# Antibody mutations against a stress-response A/B barrel protein

The site on this stress-response A/B barrel domain-containing protein, from an unclassified member of the Acidobacteriota, poses a problem of mixed chemistry. Along a helix and the neighbouring strands, aromatic side chains and glycines lie among charged and polar groups. A binder has to cover the nonpolar patches without stranding a charge or burying a polar group that has no partner.

Target sequence: MIRHIVLFNLKPDLEAADRDWLFGQIQGLGKIASARRLAINRLLDPREGWYKERISAEYGWALTMEFDDEDGLYAYQKDPQHVTVAAEIRKRVTNIKVVDFVNVTTFAG

Starting antibody Fv: VH: EVQLVESGGGLVQPGGSLRLSCAASGFTISEYNTHWVRQAPGKGLEWVAYIHVNLRFNDYADSVKGRFTISADTSKNTAYLQMNSLRAEDTAVYYCSRFDWIVETKKLEVYWGQGTLVTVSS VL: DIQMTQSPSSLSASVGDRVTITCRASQAINFLLAWYQQKPGKAPKLLIYAADDLESGVPSRFSGSGSGTDFTLTISSLQPEDFATYYCQSYGFRGTFGQGTKVEIK

Folding the sequences together gives this model.
Amino acid sequence: MIRHIVLFNLKPDLEAADRDWLFGQIQGLGKIASARRLAINRLLDPREGWYKERISAEYGWALTMEFDDEDGLYAYQKDPQHVTVAAEIRKRVTNIKVVDFVNVTTFAG
Amino acid sequence: EVQLVESGGGLVQPGGSLRLSCAASGFTISEYNTHWVRQAPGKGLEWVAYIHVNLRFNDYADSVKGRFTISADTSKNTAYLQMNSLRAEDTAVYYCSRFDWIVETKKLEVYWGQGTLVTVSS
Amino acid sequence: DIQMTQSPSSLSASVGDRVTITCRASQAINFLLAWYQQKPGKAPKLLIYAADDLESGVPSRFSGSGSGTDFTLTISSLQPEDFATYYCQSYGFRGTFGQGTKVEIK
């Protein structure tokens, strides 16, 4: 299993209608056959100040996806829908970072 | 089972105010977009507003922006639509709705409440 | 805001006719389009999602097509119970509806 993580910050002047359109386009990436999971995550604002001091706040958002293997990841990356949506994401963010993890072991519970 | 139950509709004069409630059960309201959709007598469906508590997003149709405020109380699992400066054209049945694309199943899940009637007349 | 332009606003047809309703979005919505049927006094019923996917329990005479901005609902052989108003909806995070098409059975 490949865990695909896209960390990003939205442009501060992004209008709500354009943001909502973009998030709809991101949701649409989940129709691509190799996508097993897709989630949009907002950066936690920790309740505890001591914890807030210990963690990074560089990125306000994360897109997280799962694929069975690298073949699924590359099929997704080459999909014309993904190519189009990725370009639209890049127009609307100030910074972006992509990290891919291979799941080695899952611990029960 | 998923249920949405609207309440708070009624007769109000132009310029008046009214607060609608949407009590949700069978799901946690903060995890989904909750929408208000209205339908004036003999007219089509008009999307009004949405809220997503966990994402901290909400917005409104241009026809109600500045007059209506959507909110939620997660402890009561309930969404609200505060309607101010009401006009005759706001007369409609107001539905609470959830329509969400589910990536894991590749399906759209759609739920509607029964609707609550708002009448704005002098 | 995304605007959804639906046509025609109304039509009359006989039982057995093929009926076609179109919907145009003001900007690309890919496949994020649903079709609903609404009868008087009832909440809308989902027919088609993802532009062309048939909802469970909906008769196979209903079909959807299109992508991007231009979409079509087709009823291949109109039945008496298909007298209703039909709506398209963009559901990509917001929920903008078309103006509706009233289908009247002659």

All structures and outcomes here are computed, and none comes from an experiment. Binder residues are marked VH or VL, unmarked residues in contact with them belong to the target, and numbering is sequential along each chain. Each candidate is compared with its parent, the best design so far.

## VH R56->Q + VL Q27->V

VH R56 in CDR-H2 lies against target R42, positive charge beside positive charge, and VL Q27 in CDR-L1 rests on W21. In the prediction, this candidate behaves as a binder about equivalent to the parent, which stays.

The glutamine still meets R42, while the valine only grazes W21. VL L32 picks up Q25, but VL I2 loses W21 and VL N30 loses its hydrogen bond to Q25. Any relief of repulsion may be offset by these losses.

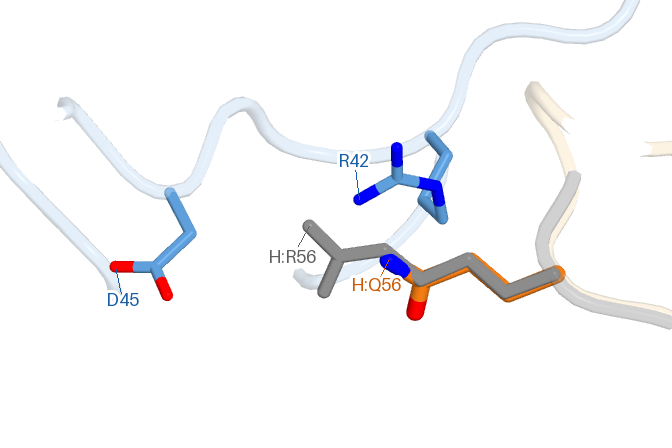
VH R56->Q beside target R42 and D45, with the old side chain gray, the new one orange and target residues blue. Only one of the repeated predictions is pictured each time, with dashes for its possible hydrogen bonds; only those that persist from model to model count as bonds in the text.

## VL N30->S

VL N30 in CDR-L1 hydrogen-bonds to target Q25. Carrying serine, the binder is predicted to be little different from the parent, and the mutation is not kept.

The serine bonds to Q81 instead. Trading one glutamine partner for another seems to be an even exchange.

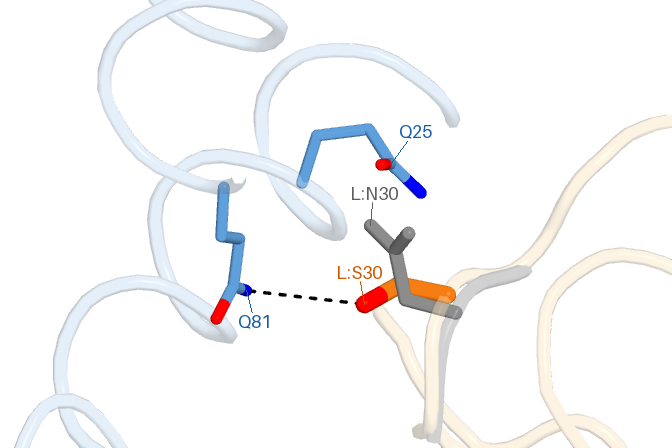
VL N30->S with target Q25 and Q81.

## VL F31->H

VL F31 in CDR-L1 covers target G28, K31 and Q81. Our model suggests that histidine enhances recognition of the target, and this candidate becomes the parent.

The histidine keeps G28 and K31 but leaves Q81, while VH V103 gains A35 and VH K106 gains A33. A smaller, more polar ring may suit these surroundings and let CDR-H3 settle closer.

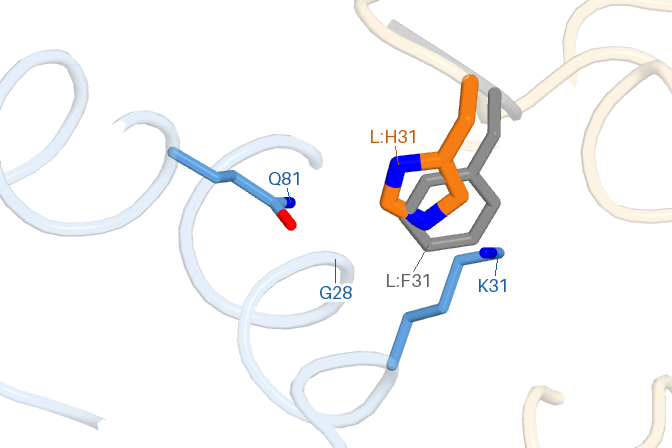
VL F31->H with target G28, K31 and Q81.

## VH N58->V + VL R94->Y

VH N58 in CDR-H2 only brushes target R19. VL R94 in CDR-L3 lies against A17 and D20 and forms a salt bridge with D20. Predicted affinity after the two mutations is greatly reduced, so both are dropped.

The model cannot place this candidate reliably. Loss of the salt bridge is a plausible cause, though this pair alone cannot assign the blame.

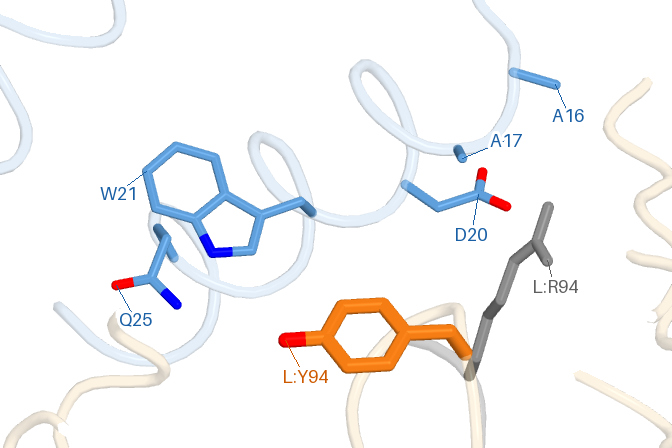
VL R94->Y with target A16, A17, D20, W21 and Q25.

## VL F93->L

VL F93 in CDR-L3 contacts target D20, F23 and Q27, and its backbone hydrogen-bonds to Q27. Checked in silico, leucine looks like a downgrade and is set aside.

It keeps D20 and F23 but loses both interactions with Q27, and VL L32 shifts from G28 to Q25. The larger, flat ring probably spans this stretch of helix better.

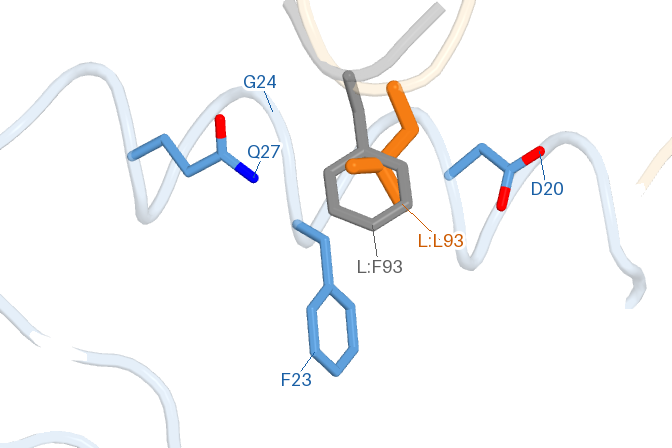
VL F93->L with target D20, F23, G24 and Q27.

## VH F57->Y

VH F57 in CDR-H2 sits against target R19, F23 and W61. Tyrosine is predicted to render the binder far less potent at binding, and the parent stands.

The same residues remain in contact, so the contacts do not explain the loss. The added hydroxyl may crowd this largely nonpolar patch or be buried without a partner.

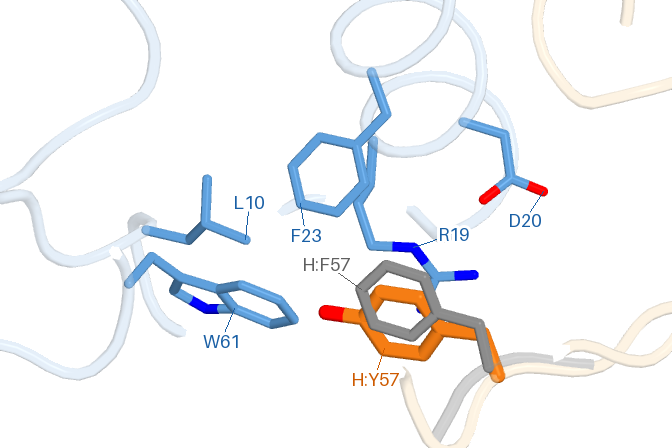
VH F57->Y with target L10, R19, D20, F23 and W61.

## VL R94->Y

Here VL R94, which touches target A17 and pairs with D20, is mutated alone. The candidate behaves as a severely compromised binder in the prediction and is discarded.

Again no reliable pose emerges. This mutation is therefore enough for a large loss without VH N58->V, probably because tyrosine cannot supply a countercharge for D20.

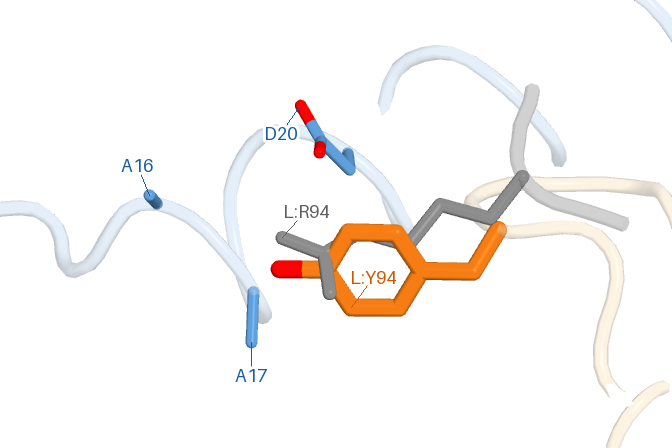
VL R94->Y, laid onto the earlier design's pose, with target A16, A17 and D20.

## VH E104->Y

In the parent, VH E104 in CDR-H3 lies against target R37 and forms a salt bridge with it. Carrying tyrosine, the binder is expected to be weaker than the parent, so glutamate stays.

The ring leaves R37 and makes only glancing contact with R36, apparently too little to replace the charge pair.

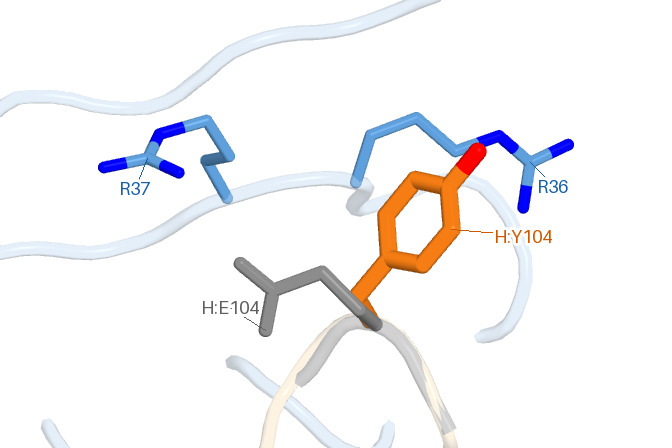
VH E104->Y with target R36 and R37.

## VH R56->G + VL H31->F

VH R56 leans on target R42, and VL H31 covers G28 and K31. Our model suggests that this pair greatly hinders recognition, and neither mutation is kept.

The glycine makes no lasting contact, while the restored phenylalanine still covers G28 and K31. VH V103 loses A35. VH W101 gains Q27, and target K31 gains a hydrogen bond to the VL A50 backbone and a salt bridge with VL D52, yet these do not compensate. Undoing the histidine likely costs something, and glycine may also loosen CDR-H2.

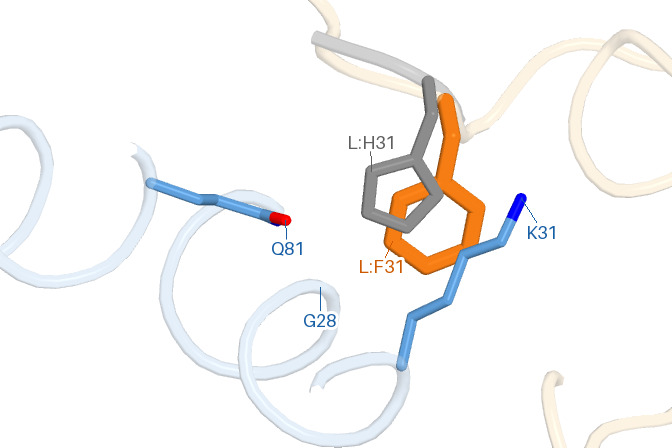
VL H31->F with target G28, K31 and Q81.

## VL L32->K

VL L32 in CDR-L1 rests on target G28. Computed affinity after the change to lysine is sharply reduced, and leucine is retained.

No dependable pose is found. Glycine leaves the helix surface open to close packing, and a charge pressed there would probably shed water without finding a partner.

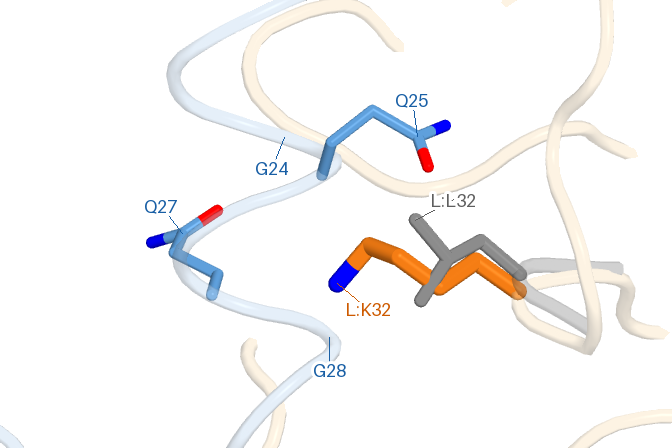
VL L32->K with target G24, Q25, Q27 and G28.

## VH F57->M + VH D100->T

VH F57 contacts target R19, F23 and W61, whereas VH D100 in CDR-H3 has no persistent target contact. Checked in silico, the pair looks like an upgrade and becomes the parent.

The methionine holds R19 and F23 but lets go of W61, and the threonine also stays off the target. A flexible nonpolar chain may fit better than a ring, or removing the aspartate may help the loop indirectly. Neither mutation can be credited alone.

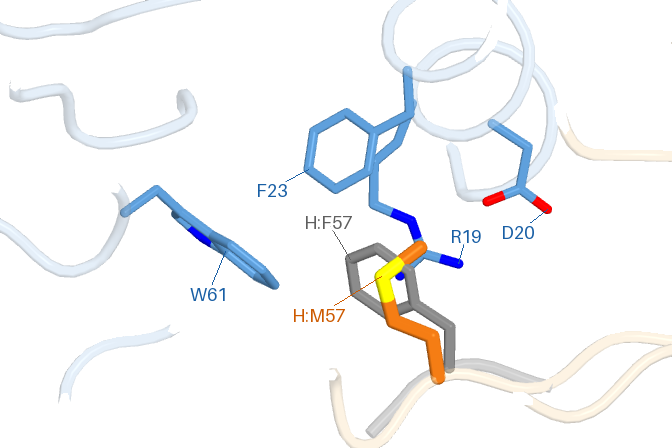
VH F57->M with target R19, D20, F23 and W61.

## VH D59->Y + VL R94->K

VH D59 in CDR-H2 sits near the like-charged target D20, while VL R94 touches A17 and forms its salt bridge with D20. These mutations are predicted to render the binder much less potent at binding, and both are rejected.

The pose is uncertain, even though a positive charge is kept and a repulsion removed. Lysine may lack arginine's reach and hydrogen-bond geometry, or the tyrosine may crowd the site.

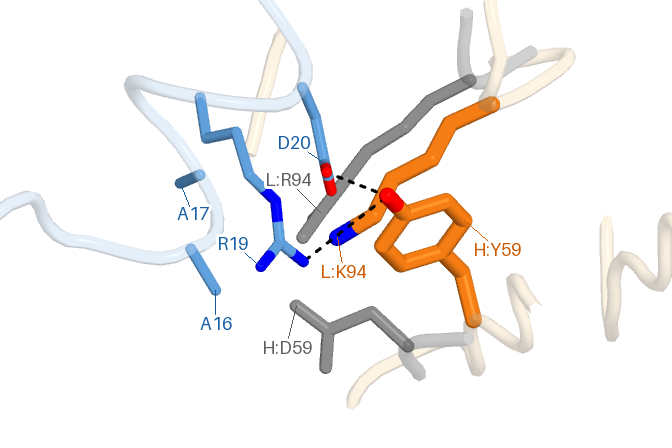
VH D59->Y + VL R94->K with target A16, A17, R19 and D20.

## VH L55->D + VL H31->Q

VH L55 in CDR-H2 lies on target I40, and VL H31 on G28 and K31. As modelled, this candidate behaves as a badly compromised binder, leaving the parent in place.

It has no trustworthy pose. Aspartate is a poor match for isoleucine, and glutamine lacks a flat ring to lay over G28, so either could be responsible.

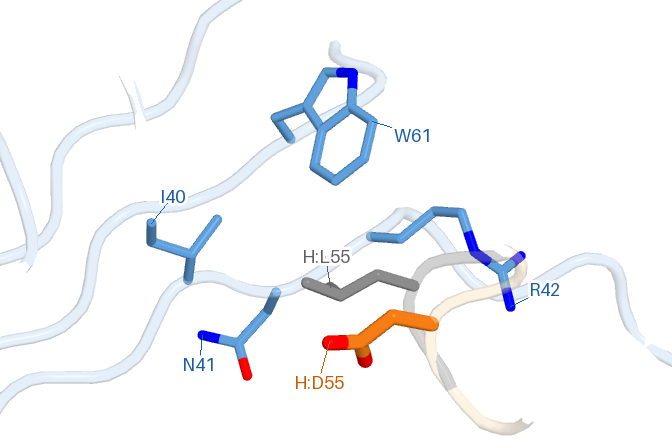
VH L55->D with target I40, N41, R42 and W61.

## VH N54->L + VH W101->F

VH N54 in CDR-H2 hydrogen-bonds through its backbone to target R42. VH W101 in CDR-H3 contacts G30 and K31 and hydrogen-bonds to the G30 backbone. Carrying both mutations, the binder is predicted to be stronger than the parent and replaces it.

The leucine preserves the backbone bond. The phenylalanine keeps only K31, while VL H31 gains a hydrogen bond to Q81. The smaller ring may let neighbouring loops adjust, but the two mutations' effects cannot be separated.

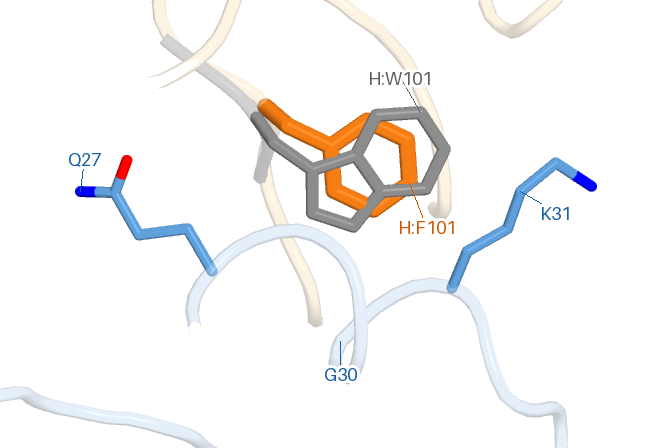
VH W101->F with target Q27, G30 and K31.

## VH M57->L

In the current parent, VH M57 touches target R19, F23 and W61. Our model suggests that leucine enhances recognition, and it is carried forward.

The leucine keeps those contacts, and VH L55 gains N41. A compact, less flexible hydrocarbon may fill the patch more snugly, which also fits tyrosine's poor showing.

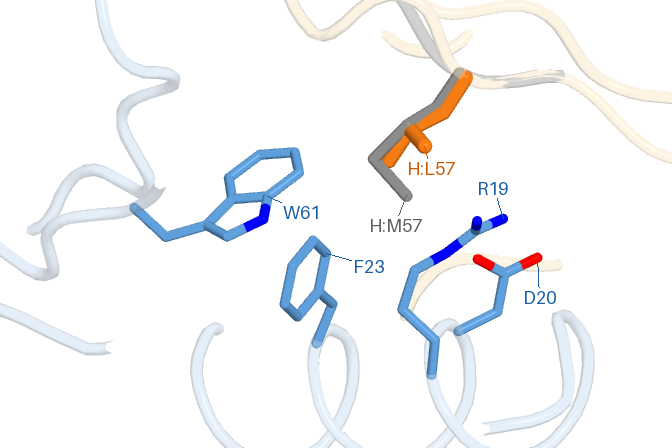
VH M57->L with target R19, D20, F23 and W61.

## The resulting design

The best design combines VH N54->L + VH F57->L + VH D100->T + VH W101->F + VL F31->H. It is predicted to bind far better than the starting Fv, with a confidently modelled interface.

Final sequence: VH: EVQLVESGGGLVQPGGSLRLSCAASGFTISEYNTHWVRQAPGKGLEWVAYIHVLLRLNDYADSVKGRFTISADTSKNTAYLQMNSLRAEDTAVYYCSRFTFIVETKKLEVYWGQGTLVTVSS VL: DIQMTQSPSSLSASVGDRVTITCRASQAINHLLAWYQQKPGKAPKLLIYAADDLESGVPSRFSGSGSGTDFTLTISSLQPEDFATYYCQSYGFRGTFGQGTKVEIK

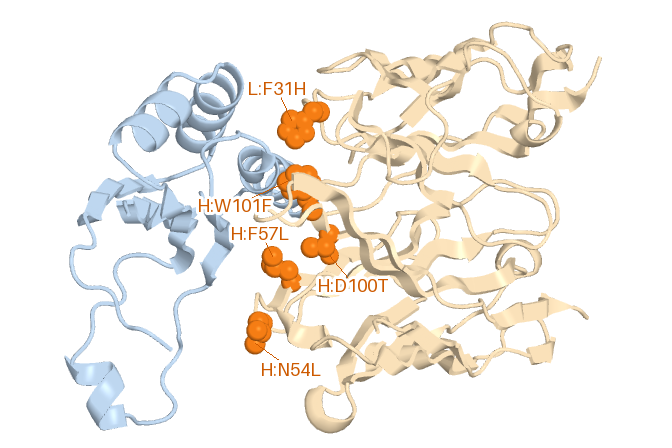
The final complex, with the target pale blue, the binder pale orange and side chains that differ from the start as orange spheres.

## What this target wants

The predictions favor nonpolar packing flanked by matched charges. Target D20 is best served by arginine at VL 94, and R37 by glutamate at VH 104. The patch formed by R19, F23 and W61 prefers leucine at VH 57. Along the helix, the model favors phenylalanine at VL 93, leucine at VL 32 and histidine at VL 31, which in the final design hydrogen-bonds to Q81 and the G28 backbone.

VH L55 on target I40 and VH F101 on K31 belong to the best design, though neither is tested alone. VL 30 accepts asparagine or serine, and the like charges at VH 56 and 59 remain, with no predicted gain from the paired mutations that remove them.

The predictions argue against tyrosine in place of either salt-bridging residue or at VH 57, a smaller side chain at VL 93, and lysine against target G28. Glycine at VH 56, aspartate at VH 55 and lysine at VL 94 are suspect too, but each fares badly only alongside a second mutation.